The target was the bacterial glycine cleavage system H protein: MTTKFTPDHEYIRVEGATGIVGITQFAQEALGDIVFVELPSVGKVFKKGDEAAVVESVKAASEIYAPVSGTVTEVNDTLTGEPGLVNQDPAAAGWMFKIAIADASELDGLLDDAGYAELTK

The starting binder was a nanobody of 117 residues: QVQLVESGGGLVQSGDSLRLSCTASGRLFRFYTMGWYRQAPGKRRELVADIDSEGDTNYADSVKGRFTISRDNTKDTVYLQMNSLKPEDTAVYYCNARLPISIREYWGKGTQVTVSS

In silico complex, binder last:
């Protein structure tokens, strides 16, 4: 199990050929209380860097970009009614969507834990 | 993503006024920090003014008192009112958008402002 990060504060947790995508603890703290999450449709195909989702608090928003190219296999529908899970538990219950990774080599360009810790120092 | 389209540039005389407009696509306009930058021939691109989502503004020293940035969230548009224009204000003016914490910035294609003496 490997977790990688983007400079835009997305994480991708890799489980086999699937990536679980959400925003980091740093990002949810910076955004404040999230009141709305816009999720992609299951079956949507992204290229790395495409806008895939949006999170909004009362005063701020973040665009969530696909960390790797792939196809959406699952979305966390609970977030429609409980967007605050992104604040409460961003790495677990607050996951946003799952992607079937089309090109695993794209993970090599992402930040590991140490690289992300340095970015948010 | 957001796409930015500037308008309102042109050729004017020293002392004239111009108003630039920049219209943004997408539904997140009210969250963006919007800015105007300019680049004169042979010079680095420089910030002219910006305005955040709460309406707080910043200006370059060279334009304070003469230029005013404003936004209209109902039209997804940011404006730059440029008064008392000087030949030194001649440049391509670029609209810029960014969300807080994001490393991504979006730029328009620019609009030429030329101020003759």
């Amino acid at each position: 199990m490997t977790t990688k990060f983007t400079p835009d504060h997305e994480y991708i947790r890799v489980e086999g050929a699937t990536g679980i995508v959400g925003i980091t603890q740093f990002a949810q703290e910076a955004l404040g209380d999230i009141v709305f999450v816009e999720l992609p449709s299951v079956g949507k195909v992204f290229k790395k860097g495409d806008e895939a989702a949006v999170v909004e608090s009362v005063k701020a928003a973040s665009e969530i970009y696909a960390p790797v190219s792939g196809t959406v296999t699952e979305v966390n529908d609970t977030l429609t009614g409980e967007p605050g899970l992104v604040n409460q538990d961003p790495a677990a219950a607050g996951w946003m969507f799952k992607i079937a990774i089309a090109d695993a080599s794209e993970l090599d360009g992402l930040l590991d834990d140490a690289g992300y810790a340095e970015l948010t120092k | 993503q957001v796409q930015l389209v500037e308008s309102g540039g042109g050729l004017v005389q020293s002392g004239d006024s111009l108003r630039l407009s920049c219209t943004a696509s997408g539904r997140l306009f009210r969250f963006y920090t919007m800015g105007w930058y300019r680049q004169a021939p042979g010079k680095r691109r420089e910030l002219v003014a910006d305005i955040d989502s709460e309406g707080d503004t910043n200006y370059a020293d060279s334009v304070k008192g003469r230029f005013t940035i404003s936004r209209d969230n109902t039209k997804d548009t940011v404006y730059l009112q440029m008064n008392s224009l000087k030949p030194e204000d001649t440049a391509v003016y670029y609209c810029n958008a960014r969300l807080p914490i994001s490393i991504r910035e979006y730029w328009g294609k620019g609009t030429q402002v030329t101020v003759s003496s």

Residues are numbered sequentially along each chain, without an antibody numbering scheme. All structures and binding effects were computed rather than measured, and may be mistaken.

The site was rich in acidic side chains. In the binder's CDR1 loop, R27 formed salt bridges with target E38 and E56, L28 lay against V54 and E63, F31 covered E56 and K59 to A61, and Y32 hydrogen-bonded to E63. The binder's CDR3 loop stretched from target S62, E63 and Y65 across to P7, D8 and H9, and reached the helix bearing A27 and A30. Each candidate was made from the best design so far, called the template, and compared with it.

## Candidate 1: R27Y

Compared with the template, the R27Y variant was predicted to be the weaker binder. Arginine had paired with target E38 and E56, and neutral tyrosine cannot form such salt bridges. Loss of charge was a plausible cause, although the variant could not be placed reliably on the target.

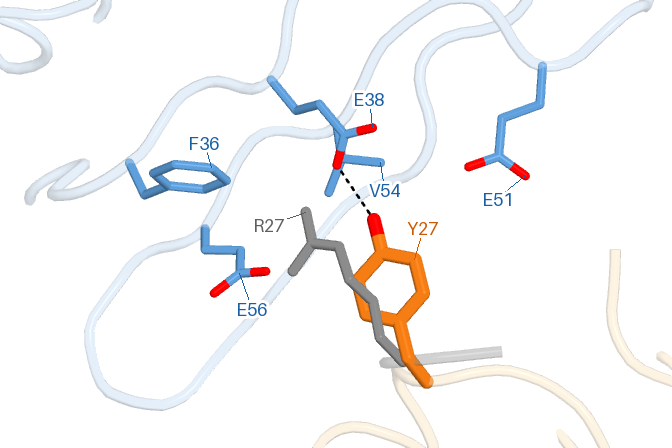
The R27Y substitution, with the old side chain in gray, the new one in orange, and target residues including E38, V54 and E56 in blue. Only one of the repeated predictions is pictured each time, with dashes for its possible hydrogen bonds; some don't hold up in repeat predictions, and the text doesn't count them.

## Candidate 2: L99Y

With L99Y in place, modelled binding was far weaker than for the template. This CDR3 leucine had rested against target S62 and E63. No dependable binding geometry emerged for the variant, so it could only be inferred that a large, rigid ring fitted poorly against that strand.

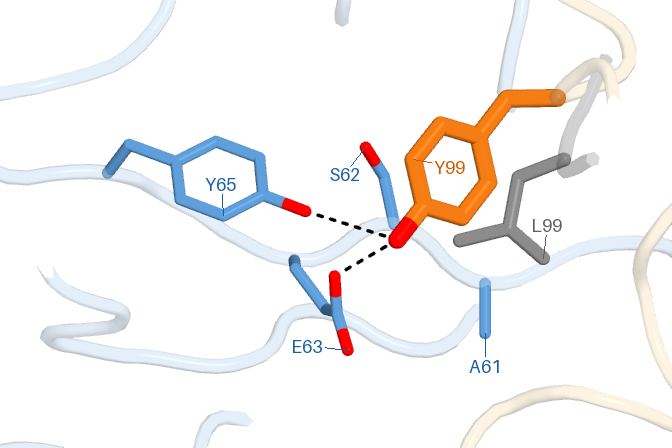
L99Y beside target A61, S62, E63 and Y65.

## Candidate 3: R27V

As a result of R27V, a great deal of predicted affinity was lost. Valine has neither the reach nor the charge that let arginine engage target E38 and E56. The arrangement of the complex was again uncertain, but both replacements at this position suggested that the acidic patch favored a positive partner.

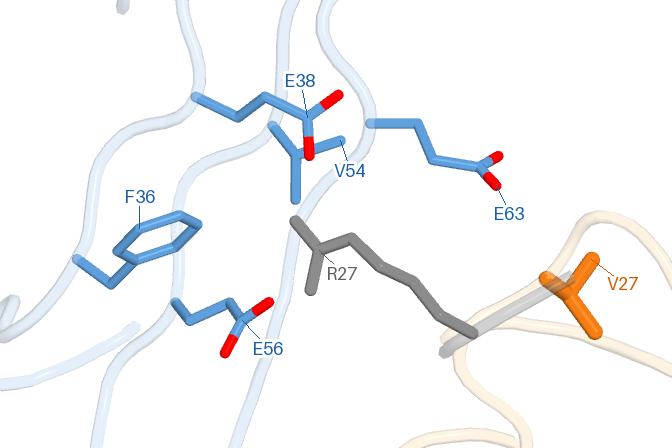
R27V, with the variant superimposed on the template's pose, near target E38, V54 and E56.

## Candidate 4: I103W

The I103W substitution was predicted to weaken the interaction severely. In CDR3, isoleucine had leaned on target P7 while its backbone hydrogen-bonded to D8. Tryptophan may have been too bulky to preserve that close approach, but there was no trustworthy model of the complex to confirm this.

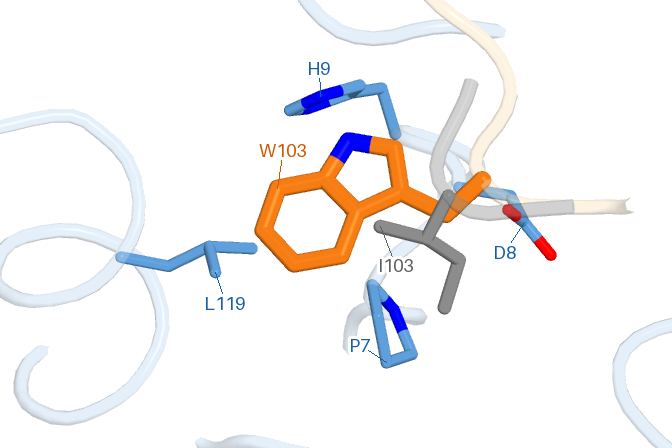
I103W with target P7, D8, H9 and L119.

## Candidate 5: P100L

On making P100L, computed binding improved over the template. The CDR3 proline had made no consistent contact with the target, and leucine only grazed target A30 and A60. Such light contact hardly explained the gain; removing proline's constraint on the backbone may have helped the loop settle. This candidate became the template.

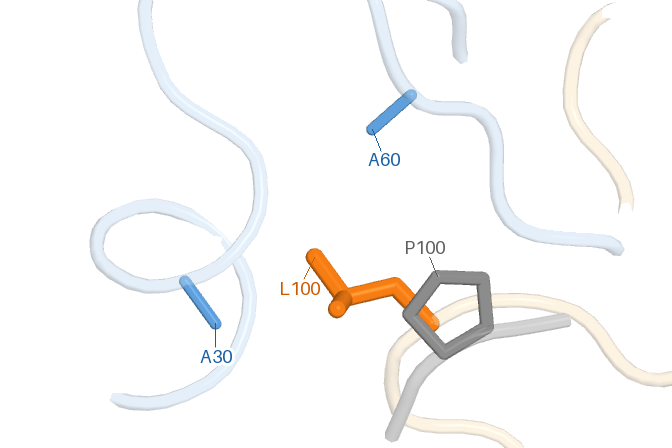
P100L near target A30 and A60.

## Candidate 6: F31W

Against the new template, the F31W variant was expected to bind more weakly. Tryptophan retained the contacts with target K59, A60 and A61 but lost the one with E56. Binder I101 gained a contact with target L31, which apparently did not make up for the altered fit in CDR1.

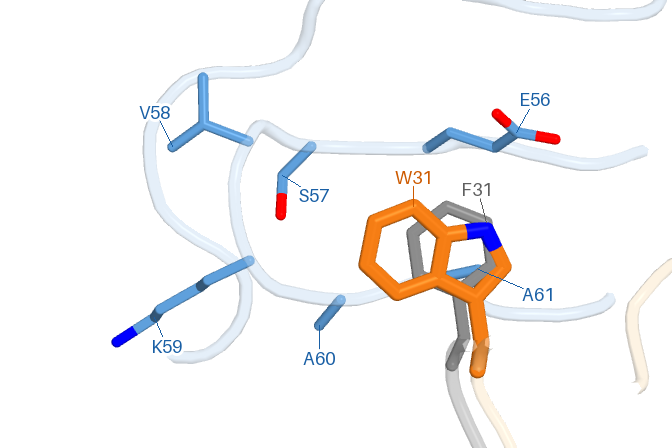
F31W along the target segment from E56 to A61.

## Candidate 7: S102V

With S102V in place, predicted binding was about the same as the template's. The CDR3 serine's hydrogen bond to target D8 disappeared, as did the salt bridge from binder R104 to D8. In exchange, valine met target Y65 and binder I101 met target L31. The new nonpolar contacts may have offset the polar losses, and the template retained serine.

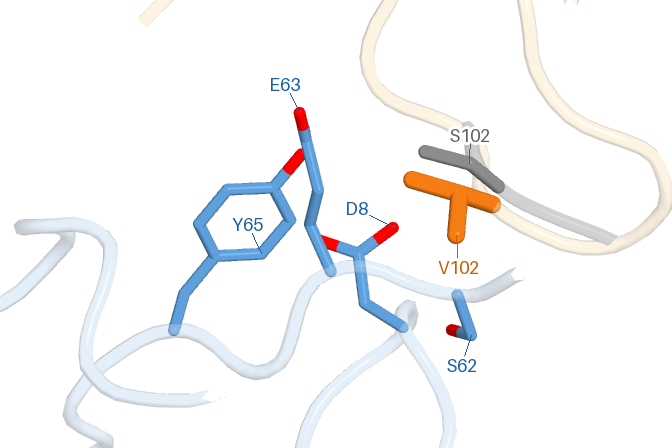
S102V among target D8, S62, E63 and Y65.

## Candidate 8: F31Y and S53L

Together, F31Y and S53L lowered the predicted affinity. Tyrosine preserved phenylalanine's contacts and added a hydrogen bond to target E56, while binder L28 reached target A61. In CDR2, however, serine's hydrogen bond to the backbone of target K59 gave way to a leucine that merely brushed K59 and A60. That exchange looked the likelier cost, but neither substitution was tested alone on this template.

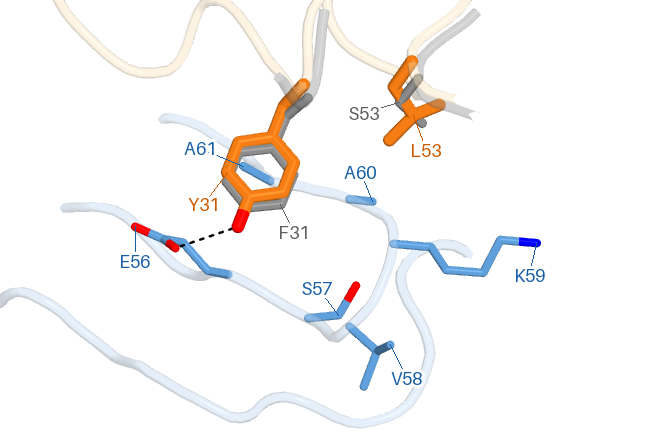
F31Y and S53L beside target residues E56 to A61.

## Candidate 9: F31N and S102L

The combination of F31N and S102L weakened the modelled interaction. Asparagine replaced the ring's broad contact with a hydrogen bond to the backbone of target A61. Leucine gave up serine's bond to target D8, instead lying against H9, A27 and L31 and bonding to H9 through its backbone.

The nanobody also shifted: its Q1 changed partners, its L28 left target V54, and its L99 left target E63. The loss could not be assigned to either substitution.

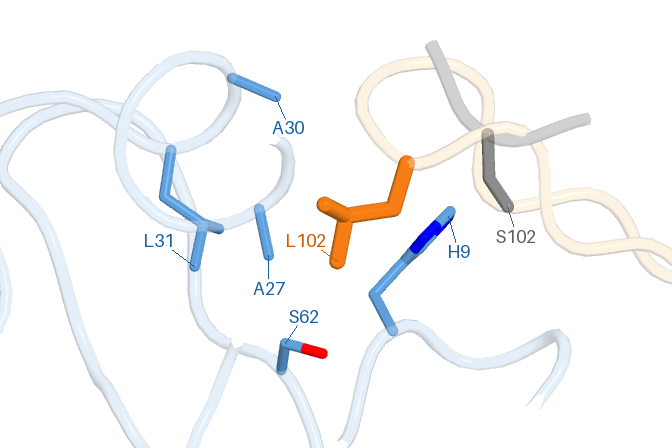
S102L, with the old binder superimposed on the new pose, near target H9, A27 and L31.

## Candidate 10: Y106W

After Y106W, predicted binding improved on the template's. At the end of CDR3, tyrosine had hydrogen-bonded to target E63 and Y65, whereas tryptophan rested against Y65. Binder R104 gained close contact with target D8 and lost its bond to the G49 backbone. Surface hydrogen bonds compete with water, so those of tyrosine may have been worth little. Y106W was carried forward alongside P100L.

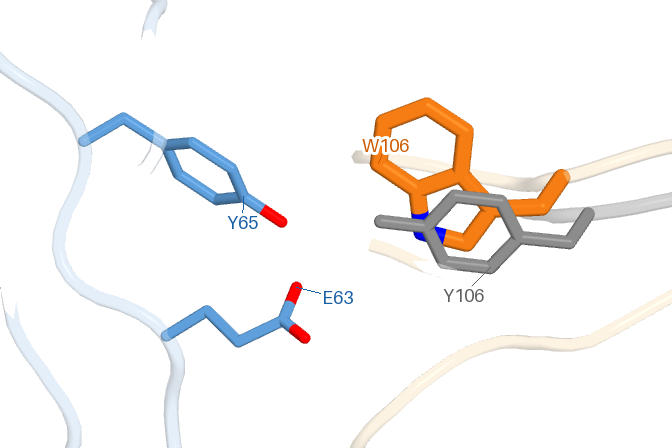
Y106W with target E63 and Y65.

## Candidate 11: S102V

Relative to the template containing W106, the S102V variant was predicted to be the weaker binder. Valine contacted target S62 and Y65 in place of serine's bond to D8. Binder R104 lost its hold on D8, including the salt bridge, though it regained the target G49 backbone. Unlike in candidate 7, binder I101 lost a backbone hydrogen bond to target H9 and gained nothing at L31, which may explain the different result.

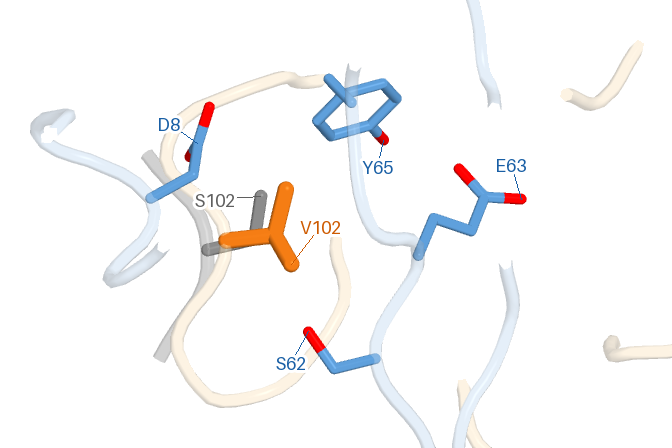
S102V near target D8, S62, E63 and Y65.

## Candidate 12: F31W and S102V

With both F31W and S102V in place, computed binding was far weaker than for the template. Tryptophan again lost target E56, and valine touched target D8 without being able to replace serine's hydrogen bond. Binder R104 recovered its bond to the target G49 backbone. Each substitution had already been unfavorable alone, so both may have contributed.

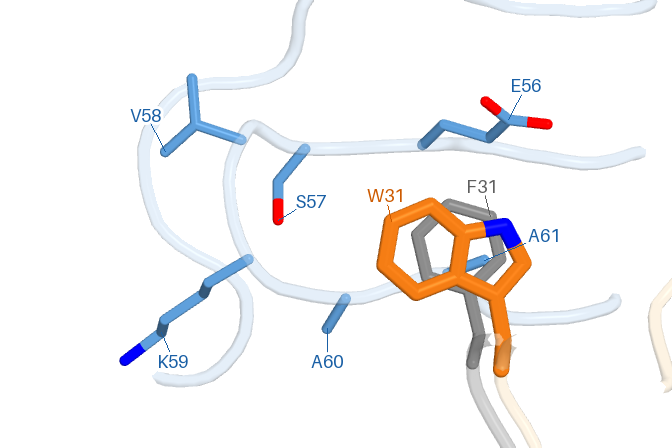
F31W of the double variant, with target residues E56 to A61.

## Candidate 13: R104H

As a result of R104H, predicted affinity was neither gained nor lost. Histidine kept this CDR3 position against target Y65 and replaced the salt bridge to D8 with a hydrogen bond. Elsewhere, binder R30 bonded to the backbone of target V58, and binder I103 came against D8. A full positive charge therefore seemed dispensable here, although the template kept arginine.

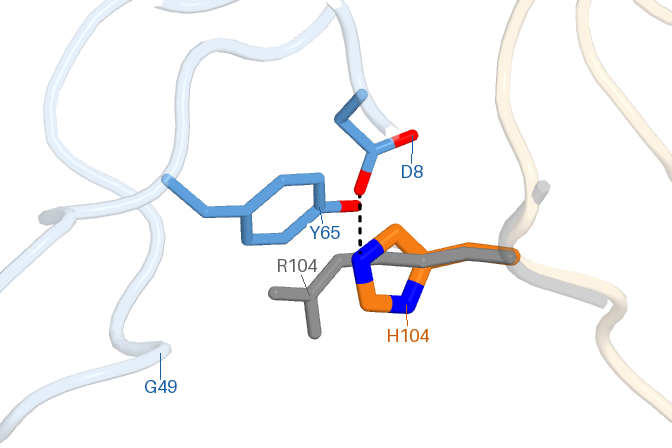
R104H with target D8, G49 and Y65.

## Candidate 14: W106H

The W106H substitution left the modelled interaction about as strong as before. Histidine exchanged tryptophan's contact with target Y65 for a hydrogen bond to E63, and binder R104 bonded to the target G49 backbone. Either arrangement appeared serviceable, though the contacts did not explain why histidine matched tryptophan when tyrosine had not. Tryptophan stayed in the template.

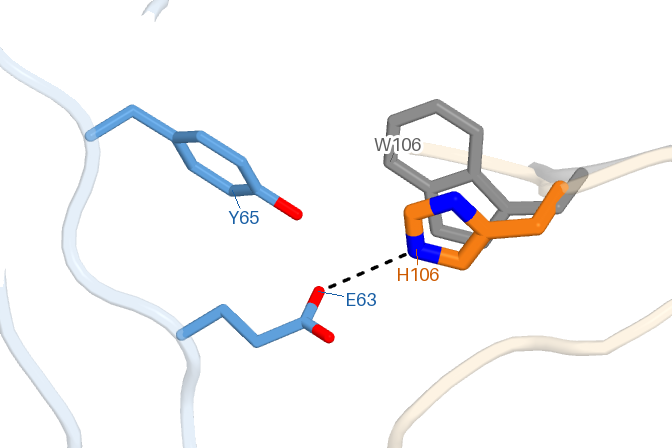
W106H beside target E63 and Y65.

## Candidate 15: F31W

With F31W alone on this template, predicted binding deteriorated sharply. The larger ring again covered target K59 to A61 without engaging E56, and no contact was gained elsewhere. This substitution was thus sufficient for a large loss without the S102V that had accompanied it in candidate 12.

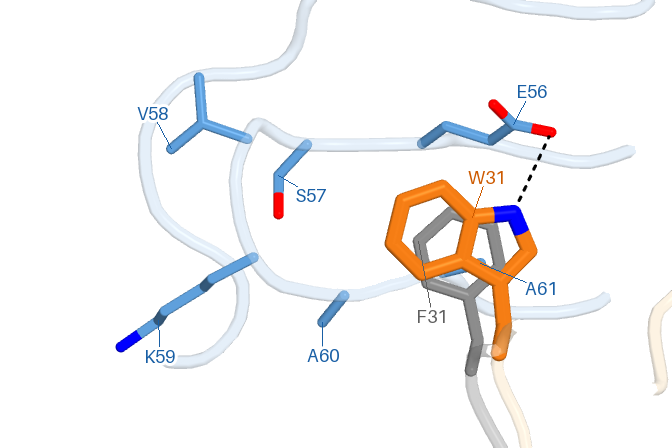
F31W with target E56, K59, A60 and A61.

## Candidate 16: F31Y and I103T

Compared with the template, the variant carrying F31Y and I103T was predicted to be the stronger binder. Both substitutions added a hydroxyl group while preserving existing contacts. Tyrosine covered the same target residues as phenylalanine and hydrogen-bonded to E56. Threonine, branched like isoleucine, kept the contact with target P7 and the backbone bond to D8, while its side chain now touched and hydrogen-bonded to D8.

Binder R104 lost some contact with D8 but bonded to the target G49 backbone. Hydroxyl groups are good donors to carboxylates, so either substitution could have helped. Both entered the template.

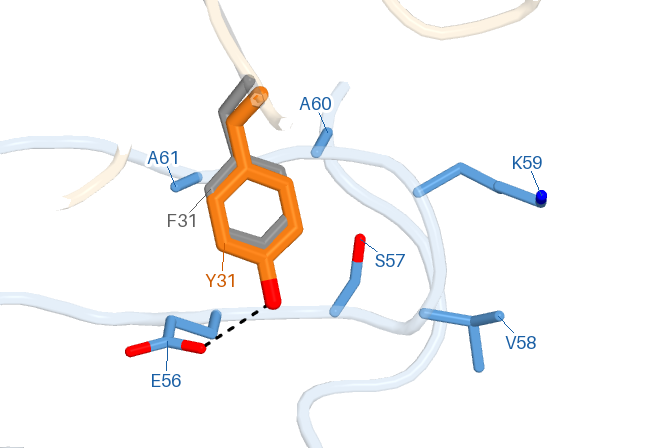
F31Y along target residues E56 to A61.

## Candidate 17: L99F and T103I

With L99F and T103I in place, binding was expected to be far weaker than for the template. Leucine had lain against target E63, and threonine had engaged target P7 and D8; their replacements could not be located with confidence. The result echoed L99Y, but removal of the threonine hydroxyl was an equally possible cause.

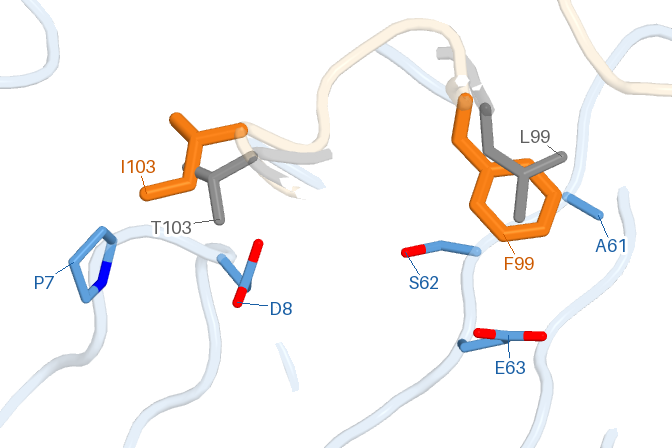
L99F and T103I with target P7, D8, S62 and E63.

## Candidate 18: Y31W

The Y31W substitution cost much predicted affinity. Tryptophan lost both the ring contact and the hydrogen bond with target E56. Backbone bonds from binder Q1 to target E63 and from binder I101 to target H9 also disappeared, and new contacts with target L31 and G49 did not appear to compensate. Every variant with W31 had lost its contact with E56 and fared worse, suggesting that a six-membered ring fitted this surface better.

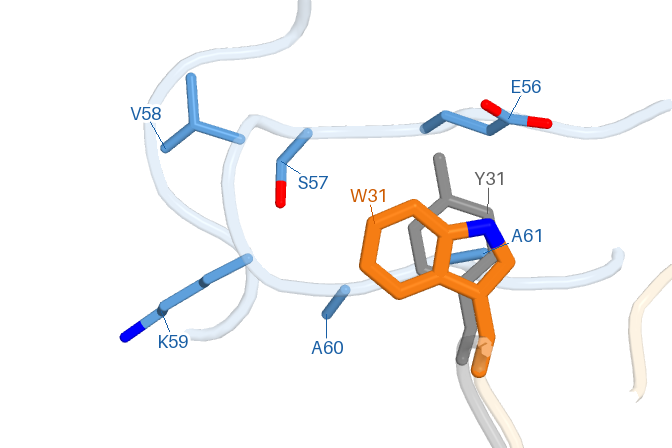
Y31W beside target residues E56 to A61.

## Candidate 19: T103I

The reversion T103I greatly weakened the predicted interaction. Isoleucine retained target P7 and the backbone bond to D8 but lost the side-chain interactions with D8. Binder R104 gained contact with D8 and released target G49. Because Y31 remained, this comparison isolated the value of threonine and suggested that it had driven the gain in candidate 16. The template kept T103.

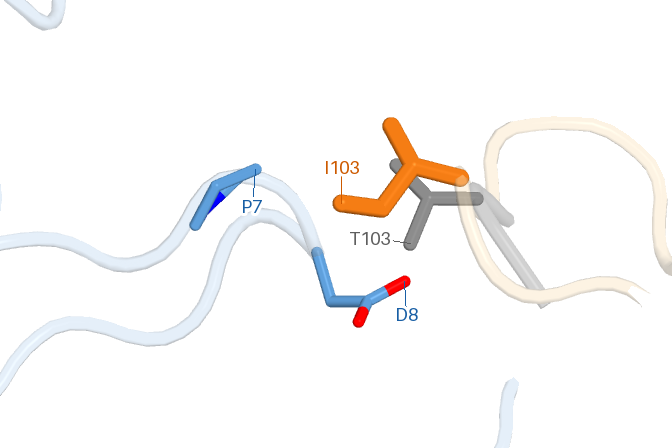
T103I with target P7 and D8.

## The resulting design

The best design carried F31Y, P100L, I103T and Y106W: QVQLVESGGGLVQSGDSLRLSCTASGRLFRYYTMGWYRQAPGKRRELVADIDSEGDTNYADSVKGRFTISRDNTKDTVYLQMNSLKPEDTAVYYCNARLLISTREWWGKGTQVTVSS

It was predicted to bind far better than the starting nanobody, and its interface was modelled with moderate confidence.

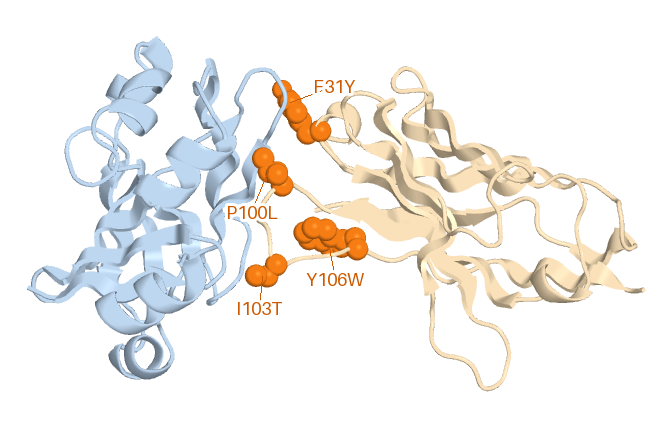
The whole complex, with the target in pale blue, the binder in pale orange, and side chains that differ from the start as orange spheres.

The predictions favored a binder that met the target's carboxylates with well-placed polar groups. In CDR3, the clearest preference was for threonine at 103, bonding to target D8. Serine at 102 and arginine or histidine at 104 engaged the same aspartate, while binder I101 lay against target H9, A27 and A30. Leucine was preferred to tyrosine at 99 and to proline at 100. At 106, tryptophan was preferred to tyrosine, and histidine served about as well.

In CDR1, the predictions favored arginine at 27, facing target E38, and phenylalanine or tyrosine at 31, spanning target E56 and K59 to A61; tyrosine was never shown to be an advantage by itself. Binder L28, Y32 and, in CDR2, S53 supplied further contacts that were not tested individually. The substitutions to avoid were tryptophan at 31 or 103, tyrosine and possibly other rings at 99, uncharged replacements at 27, and removal of the hydroxyl at 103 or, less consistently, at 102.